The target was SpoVG, a bacterial protein annotated as a putative septation protein. The site lay along a helix near its C-terminus and took in the loop after that helix, the N-terminal segment and the edge of a nearby strand. The binder was a nanobody (VHH), numbered sequentially along its chain rather than by an antibody scheme. All structures and binding outcomes here were predicted by computation, and none came from an experiment.

Target sequence: MVEITEVRIYKMENSGNLKAYATVTLDESYAVHGLKVLEGEKGLWVSMPATKSKKTGEFKDVFHPISPEAREGLVAAVLLKYGDDGVGEAS

Starting nanobody: EVQLVESGGGLVQPGGSLTLSCAASGFTVSDYVSAWYRQAPGKKRELVAFIVGSGYPHYMDSVKGRFTISRDNAKNSVYLQMNSLRAEDTAVYYCAALDSDTNRESWGQGTLVTVSS

The two are predicted to dock like this:
Amino acid sequence: MVEITEVRIYKMENSGNLKAYATVTLDESYAVHGLKVLEGEKGLWVSMPATKSKKTGEFKDVFHPISPEAREGLVAAVLLKYGDDGVGEAS
Amino acid sequence: EVQLVESGGGLVQPGGSLTLSCAASGFTVSDYVSAWYRQAPGKKRELVAFIVGSGYPHYMDSVKGRFTISRDNAKNSVYLQMNSLRAEDTAVYYCAALDSDTNRESWGQGTLVTVSS
């Protein structure tokens, strides 16, 4: 299991459904940008980094967990850090 | 009503060990993500470790290898075993739970850990 060693949250100032961007560091070795915290009908959820196809208009993940356990850990890390009362490591 | 009550804080010397406990009521800990945060004097609160519903533990880099999070479903409790304590671990430690439906957090009142010689 890849370890999530750092999460950084960049909270949005507006009142829209996009609440934050997130960056995660895996195994102290890989940084993944472009995760998002979104508000939906049931509450908060986490969107994986994606690009929009110019040909089809569809979004495709450029990074996502492929097992339920990996998804659970990644989503929890982002949401727990979003609930923190500060952002970044130098407070 | 969801309630989280931390205990086990105290004064410990550098290099020492301490076990924090978090007793949960109003929900089943195996259904939630449980986490420990800490807030050092004059600093923002930070995530330390968490344990997901499946029981898999996760640690932030600052405590990896020194702290162990665990869960006892029979006691509806979450624990943080802290080893090789350092002065920078001095903080109020908070237990939190992430609601599986709304992904909102509930918090305990905190327990003070002081690491000092």

In the starting model, binder residues A35, Y37, L47, F50 and E105 surrounded L80 of the target helix. CDR2 lay against target E72 and G73 and reached M1, while CDR3 met target L44 and L79. Each variant carried one or more nanobody mutations and was compared with its parent, the best design up to that point.

F50V, in CDR2, was predicted to be severely damaging. The phenylalanine had rested on target A76, A77 and L80, and with valine the model could not place the nanobody reliably. The two alanines leave a low patch on the helix, which a short, branched side chain probably could not cover.

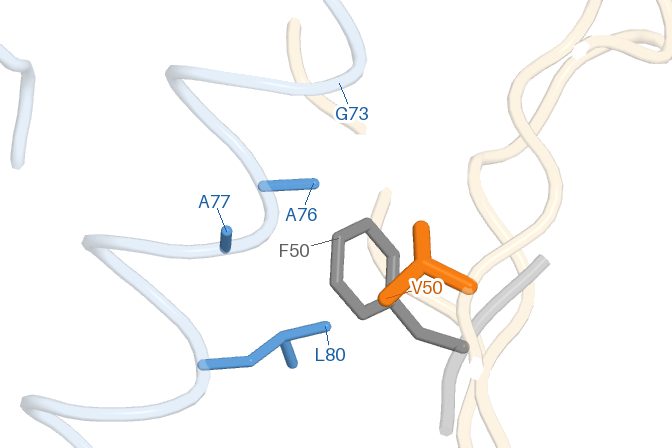
F50V beside target G73, A76, A77 and L80, with the old side chain in gray, the new one in orange and target residues in blue. Only one of the repeated predictions is pictured each time, with dashes for its possible hydrogen bonds; the text counts only contacts that most of the models share.

With V52N, computed binding went down sharply. Binder V52 had leaned on target E72, and the variant gave no dependable pose to inspect. Glutamate has a nonpolar stem beneath its charge, which may suit a hydrocarbon neighbour better than an amide.

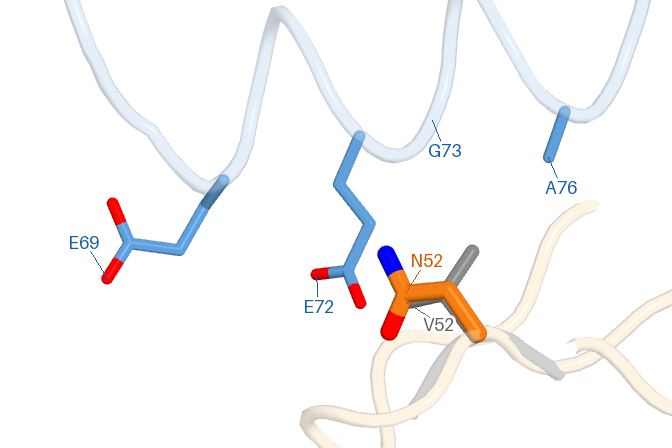
V52N laid onto the parent's pose, near target E69, E72, G73 and A76.

E105I, in CDR3, brought a predicted gain and became the parent. The glutamate had touched target L80, and isoleucine kept that contact while also reaching G83. The likely benefit was replacing a charge, which is costly to shield from water, with a nonpolar group beside the target leucine.

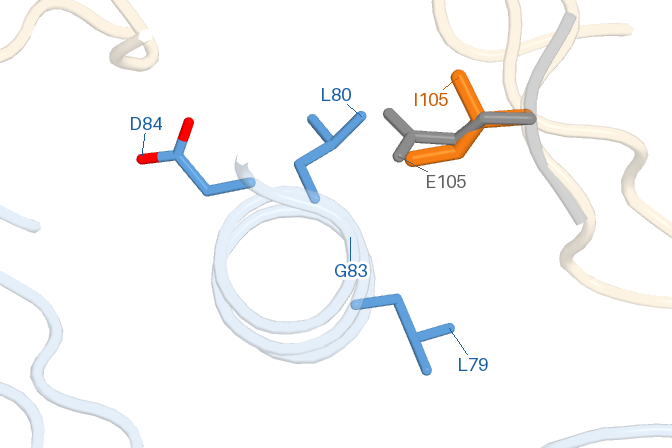
E105I with target L79, L80, G83 and D84.

V52L+S100M was more likely to bind, by the model, and both mutations were carried forward. Binder L52 covered target G73 as well as E72. In CDR3, S100 had lacked a lasting contact, whereas methionine lay across target E72, V75 and A76.

Among the accompanying shifts, binder S54 moved its hydrogen bond from target E72 to E69, and binder F50 lost touch with target A76. Both new side chains put more nonpolar surface on the helix, a plausible source of the gain, but this variant did not separate their shares.

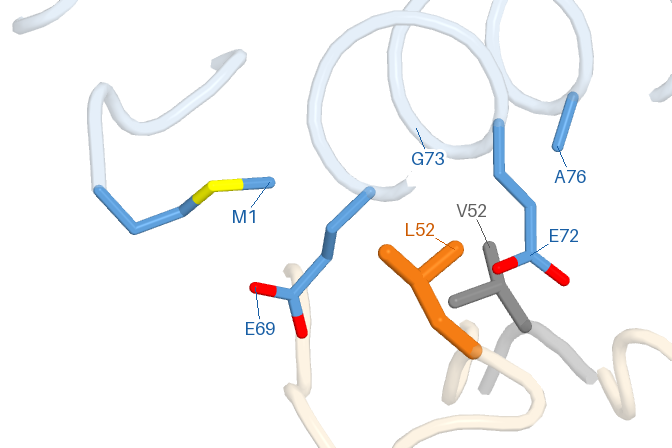
V52L among target M1, E69, E72, G73 and A76.

G53I+L98N gave a predicted loss. Binder position 53 kept its backbone hydrogen bond to target E72, with nothing added by the isoleucine. Binder L98 had spanned target A76, L79 and L80, but asparagine met only L80, and binder L47 also left that leucine. Thinner cover of this hydrophobic patch could explain the result, although a cost from G53I could not be excluded.

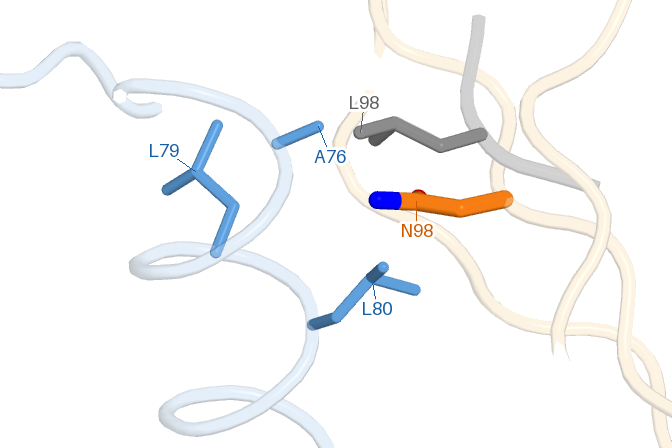
L98N facing target A76, L79 and L80.

For S54D+N103F, the predicted loss was large. Binder S54 had hydrogen-bonded to target E69, while aspartate only grazed it, perhaps because the two acids repelled. Phenylalanine at 103 touched target L44, W45, V75 and L79 but gave up the asparagine's hydrogen bond to the L44 backbone, and binder L98 lost contact with target L79. The wider packing apparently did not repay these losses.

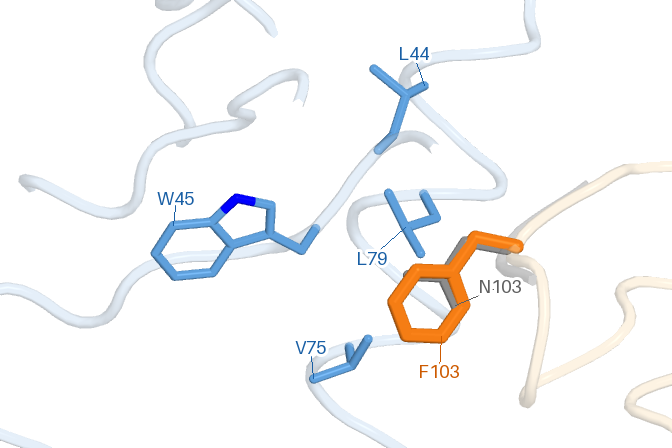
N103F with target L44, W45, V75 and L79.

T102V was predicted to be tolerated, with no clear change, and the parent was retained. Binder T102 had only brushed target K42, and valine found no consistent partner. This CDR3 side chain seemed to contribute little to the interface.

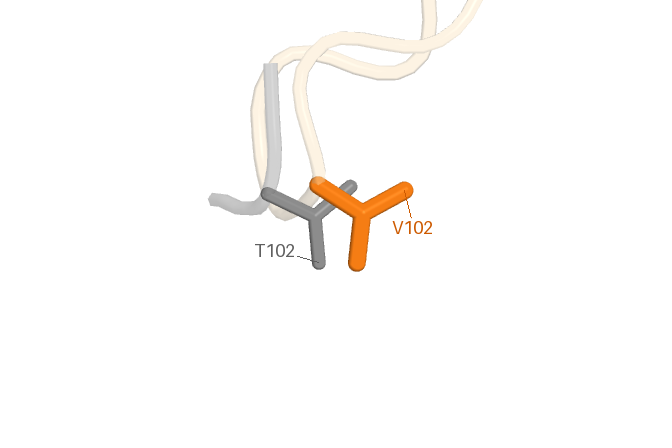
T102V, with no target residue near enough to be drawn.

A35L made the nanobody far less likely to bind, by the model. The alanine, in CDR1, had sat directly against target L80, and no trustworthy pose emerged with leucine. Its methyl group probably lined a recess for the target leucine, so extra bulk would have taken the space that L80 needed.

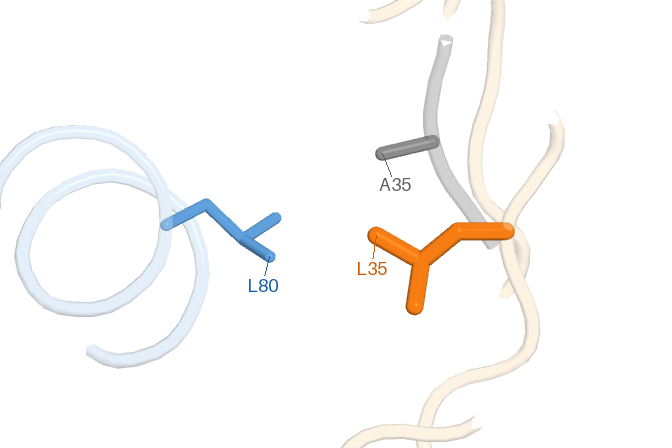
A35L next to target L80.

A35K+H58Q also sent computed binding steeply down. In the parent, binder A35 met target L80, while binder H58 lay on target E3 and I4 and hydrogen-bonded to the I4 backbone. The variant could not be positioned with confidence. A long, charged lysine would be expected to fit poorly where leucine had already failed, but the effect of H58Q alone remained unknown.

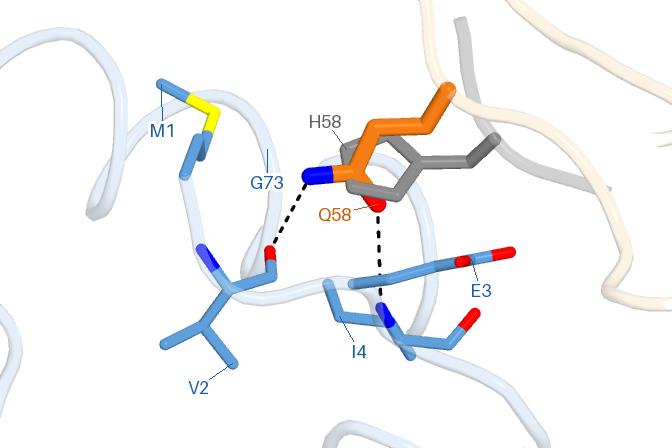
H58Q near target M1, V2, E3, I4 and G73.

L52N was predicted to be damaging. Asparagine stayed against target E72 but lost the leucine's contact with G73. Because glycine has no side chain, it leaves a shallow hollow on a helix, and a nonpolar leucine presumably filled this better than a polar amide.

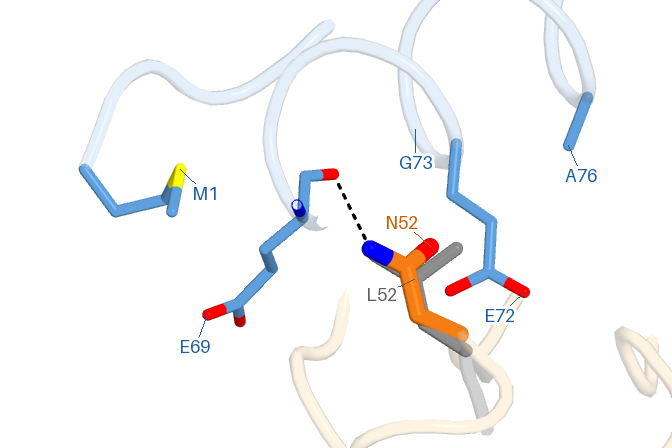
L52N alongside target E69, E72, G73 and A76.

L52K+N103M produced a large predicted loss. Lysine still touched target E72 and G73, and it added a salt bridge to E69 and a hydrogen bond to that residue's backbone. Methionine lay against target L44, V75 and L79 but could not keep the bond from binder N103 to the L44 backbone. The added contacts alone would not have suggested a loss. Partial burial of the lysine's charge, the missing backbone bond or both may have been responsible.

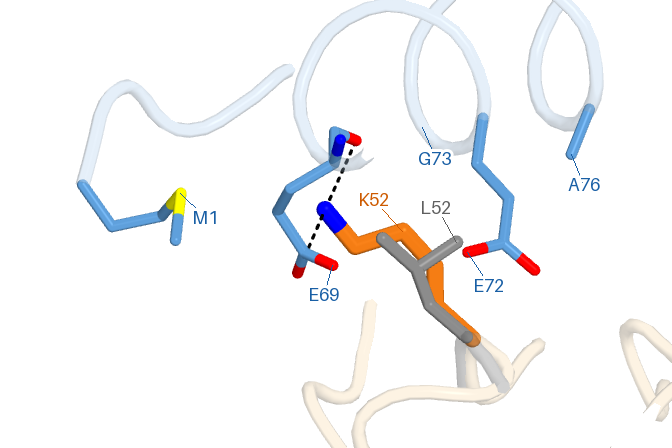
L52K with target M1, E69, E72, G73 and A76.

I105L left computed binding about level, so isoleucine stayed. In this parent, binder I105 rested on target L80, whereas leucine only skimmed L80 and G83. Since looser contact made little difference, the earlier gain here may have owed more to removing glutamate than to the exact shape of isoleucine.

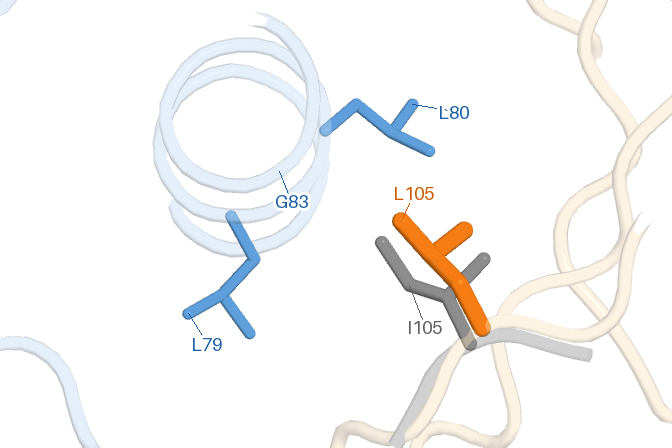
I105L beside target L79, L80 and G83.

Y56P, in CDR2, was strongly damaging in the prediction. The tyrosine had contacted target M1 and E69 and hydrogen-bonded to the M1 backbone, and proline kept only the packing against M1. The hydrogen bonds from binder G53 to target E72 and from binder S54 to target E69 disappeared too. Proline restricts the backbone, so it may have distorted the loop besides removing the ring and hydroxyl.

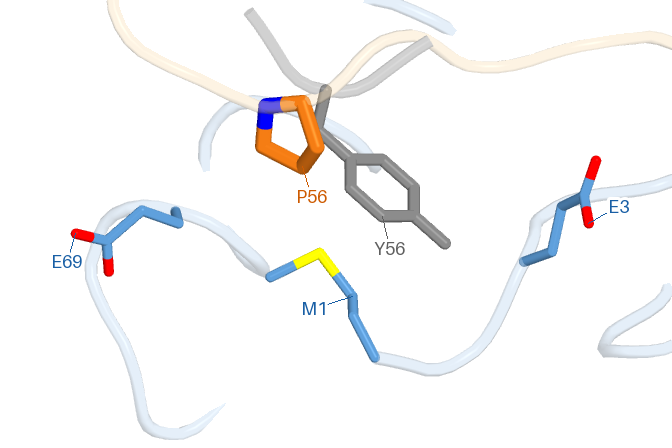
Y56P facing target M1, E3 and E69.

S54D+Y56N was less likely to bind, by the model. Aspartate again lost the serine's hydrogen bond to target E69, and asparagine held none of the tyrosine's contacts with M1 and E69. Binder H58 also came away from target I4. CDR2 appeared to loosen from both the helix and the N-terminal segment, though the cost could not be assigned to either mutation.

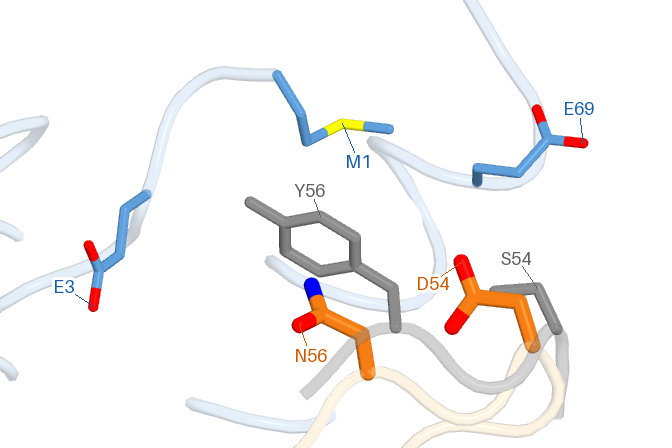
S54D+Y56N with target M1, E3 and E69.

G53Y was predicted to be advantageous and became the new parent. The backbone hydrogen bond to target E72 persisted, and the tyrosine now lay against that glutamate as well. Isoleucine had made no such contact, so the broad ring may have been what helped. Other contacts moved too: binder R45 gained a salt bridge with target D84 and binder M60 met target T5, while binder V33 left target E72 and binder L47 lost its backbone bond to target D84.

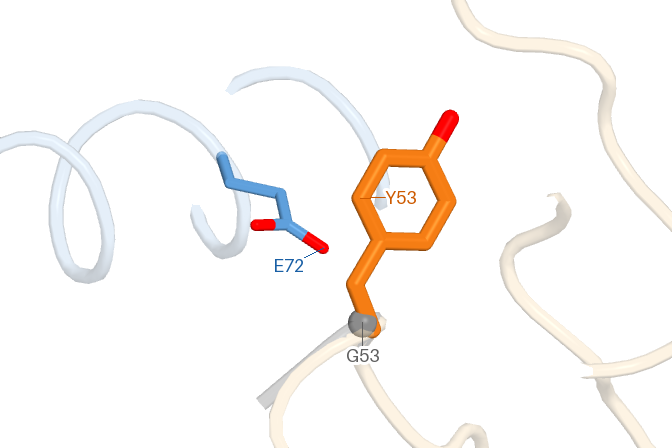
G53Y next to target E72.

Y56R+L98Y lowered computed binding greatly. Arginine remained on target M1 and E69 but lost the hydrogen bonds that binder Y56 had made to target E3 and the M1 backbone. Tyrosine at 98 kept target L79 and L80 but not A76, and the backbone bond from binder Y53 to target E72 also went. A positive charge near the target's acids evidently did not rescue the pair, which may have suffered from the lost bonds, the bulkier ring at 98 or both.

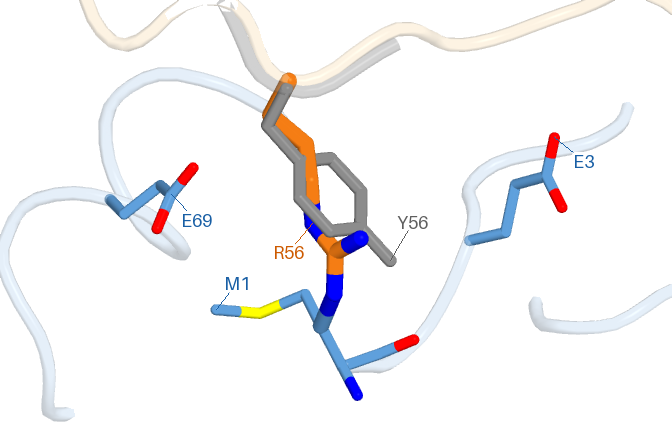
Y56R among target M1, E3 and E69.

The reversion L52V came out as a predicted loss. Valine touched target E72 but not G73, and although binder F50 picked up that glycine, binder Y53 lost its backbone bond to target E72. With binder M100 still present, this comparison showed that the model favored leucine at 52 in its own right, probably for its longer reach.

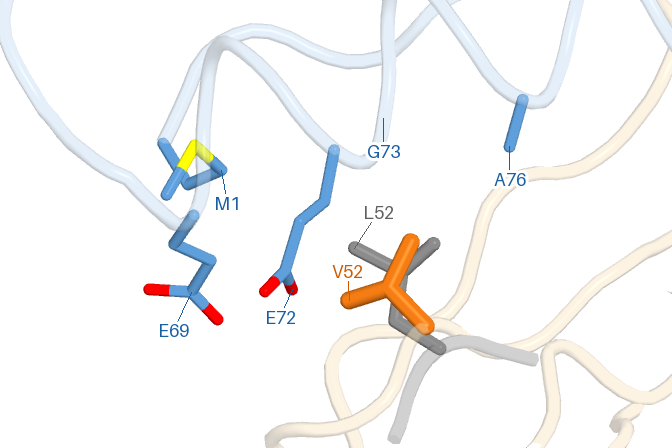
L52V near target E69, E72, G73 and A76.

After F50M, the nanobody was much less likely to bind, by the model. Methionine kept the phenylalanine's contacts with target A77 and L80 and even added G73 and A76, so the contacts did not explain the drop. Taken with F50V, it suggested that this position needed a flat, rigid ring, and that being hydrophobic was not enough.

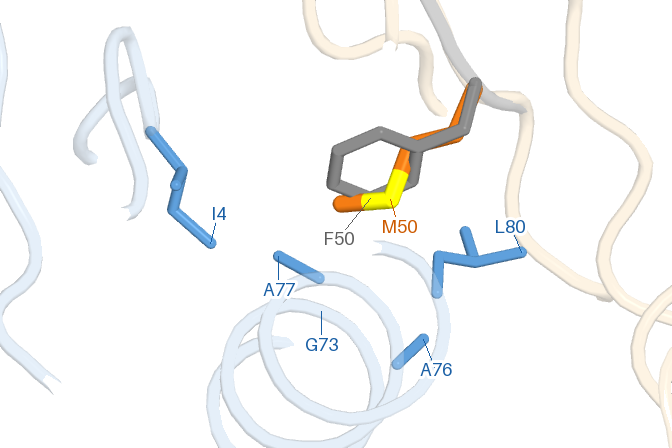
F50M with target I4, G73, A76, A77 and L80.

A35D led to a heavy predicted loss. Alanine had made contact with target L80, whereas the aspartate variant had no reliable placement. Like leucine and lysine, aspartate is larger than alanine, and it would also have buried a charge against a hydrocarbon side chain.

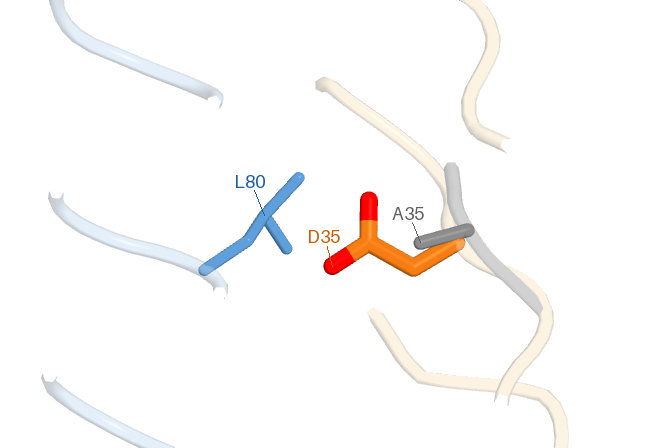
A35D superimposed on the parent's pose, beside target L80.

The best design overall carried V52L+G53Y+S100M+E105I. By the model it was far more likely to bind than the starting nanobody, and its interface was predicted with moderate confidence.

Its sequence: EVQLVESGGGLVQPGGSLTLSCAASGFTVSDYVSAWYRQAPGKKRELVAFILYSGYPHYMDSVKGRFTISRDNAKNSVYLQMNSLRAEDTAVYYCAALDMDTNRISWGQGTLVTVSS

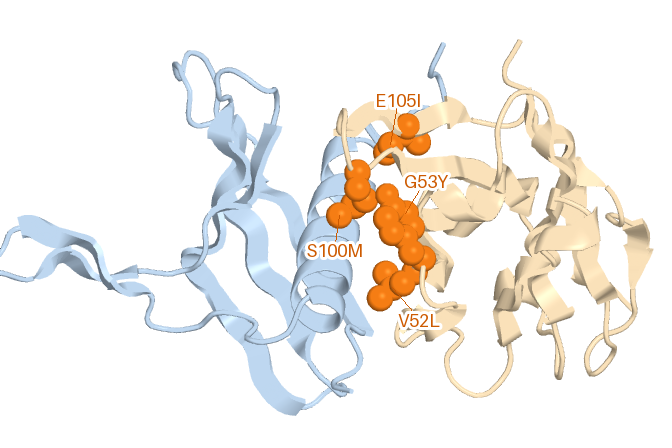
The whole final complex, with the target in pale blue, the nanobody in pale orange and the side chains that differ from the start as orange spheres.

The predictions favored a close, largely nonpolar fit along the target helix, centred on L80. On the binder, that meant a small alanine at 35 and an aromatic phenylalanine at 50, with Y37 and L47 as untested neighbours. Position 105 did better with isoleucine than with glutamate and accepted leucine about equally. Near target E72 and G73, the model preferred leucine at binder 52 and tyrosine at 53. Binder L98 and M100 covered the helix in between, although each was changed only alongside another mutation.

Around this core, the favored design kept hydrogen bonds from binder S54 to target E69, from binder Y56 to target M1 and E3, and from binder H58 and N103 to the backbones of target I4 and L44, respectively. Support for these came mostly from paired mutations, while binder position 102 tolerated valine. The predictions argued against bulk or charge at 35, removing the ring at 50, a short or polar residue at 52 and proline at 56. More tentatively, they disfavored an acid at 54 and trading the hydrogen bond at 103 for extra hydrophobic contact.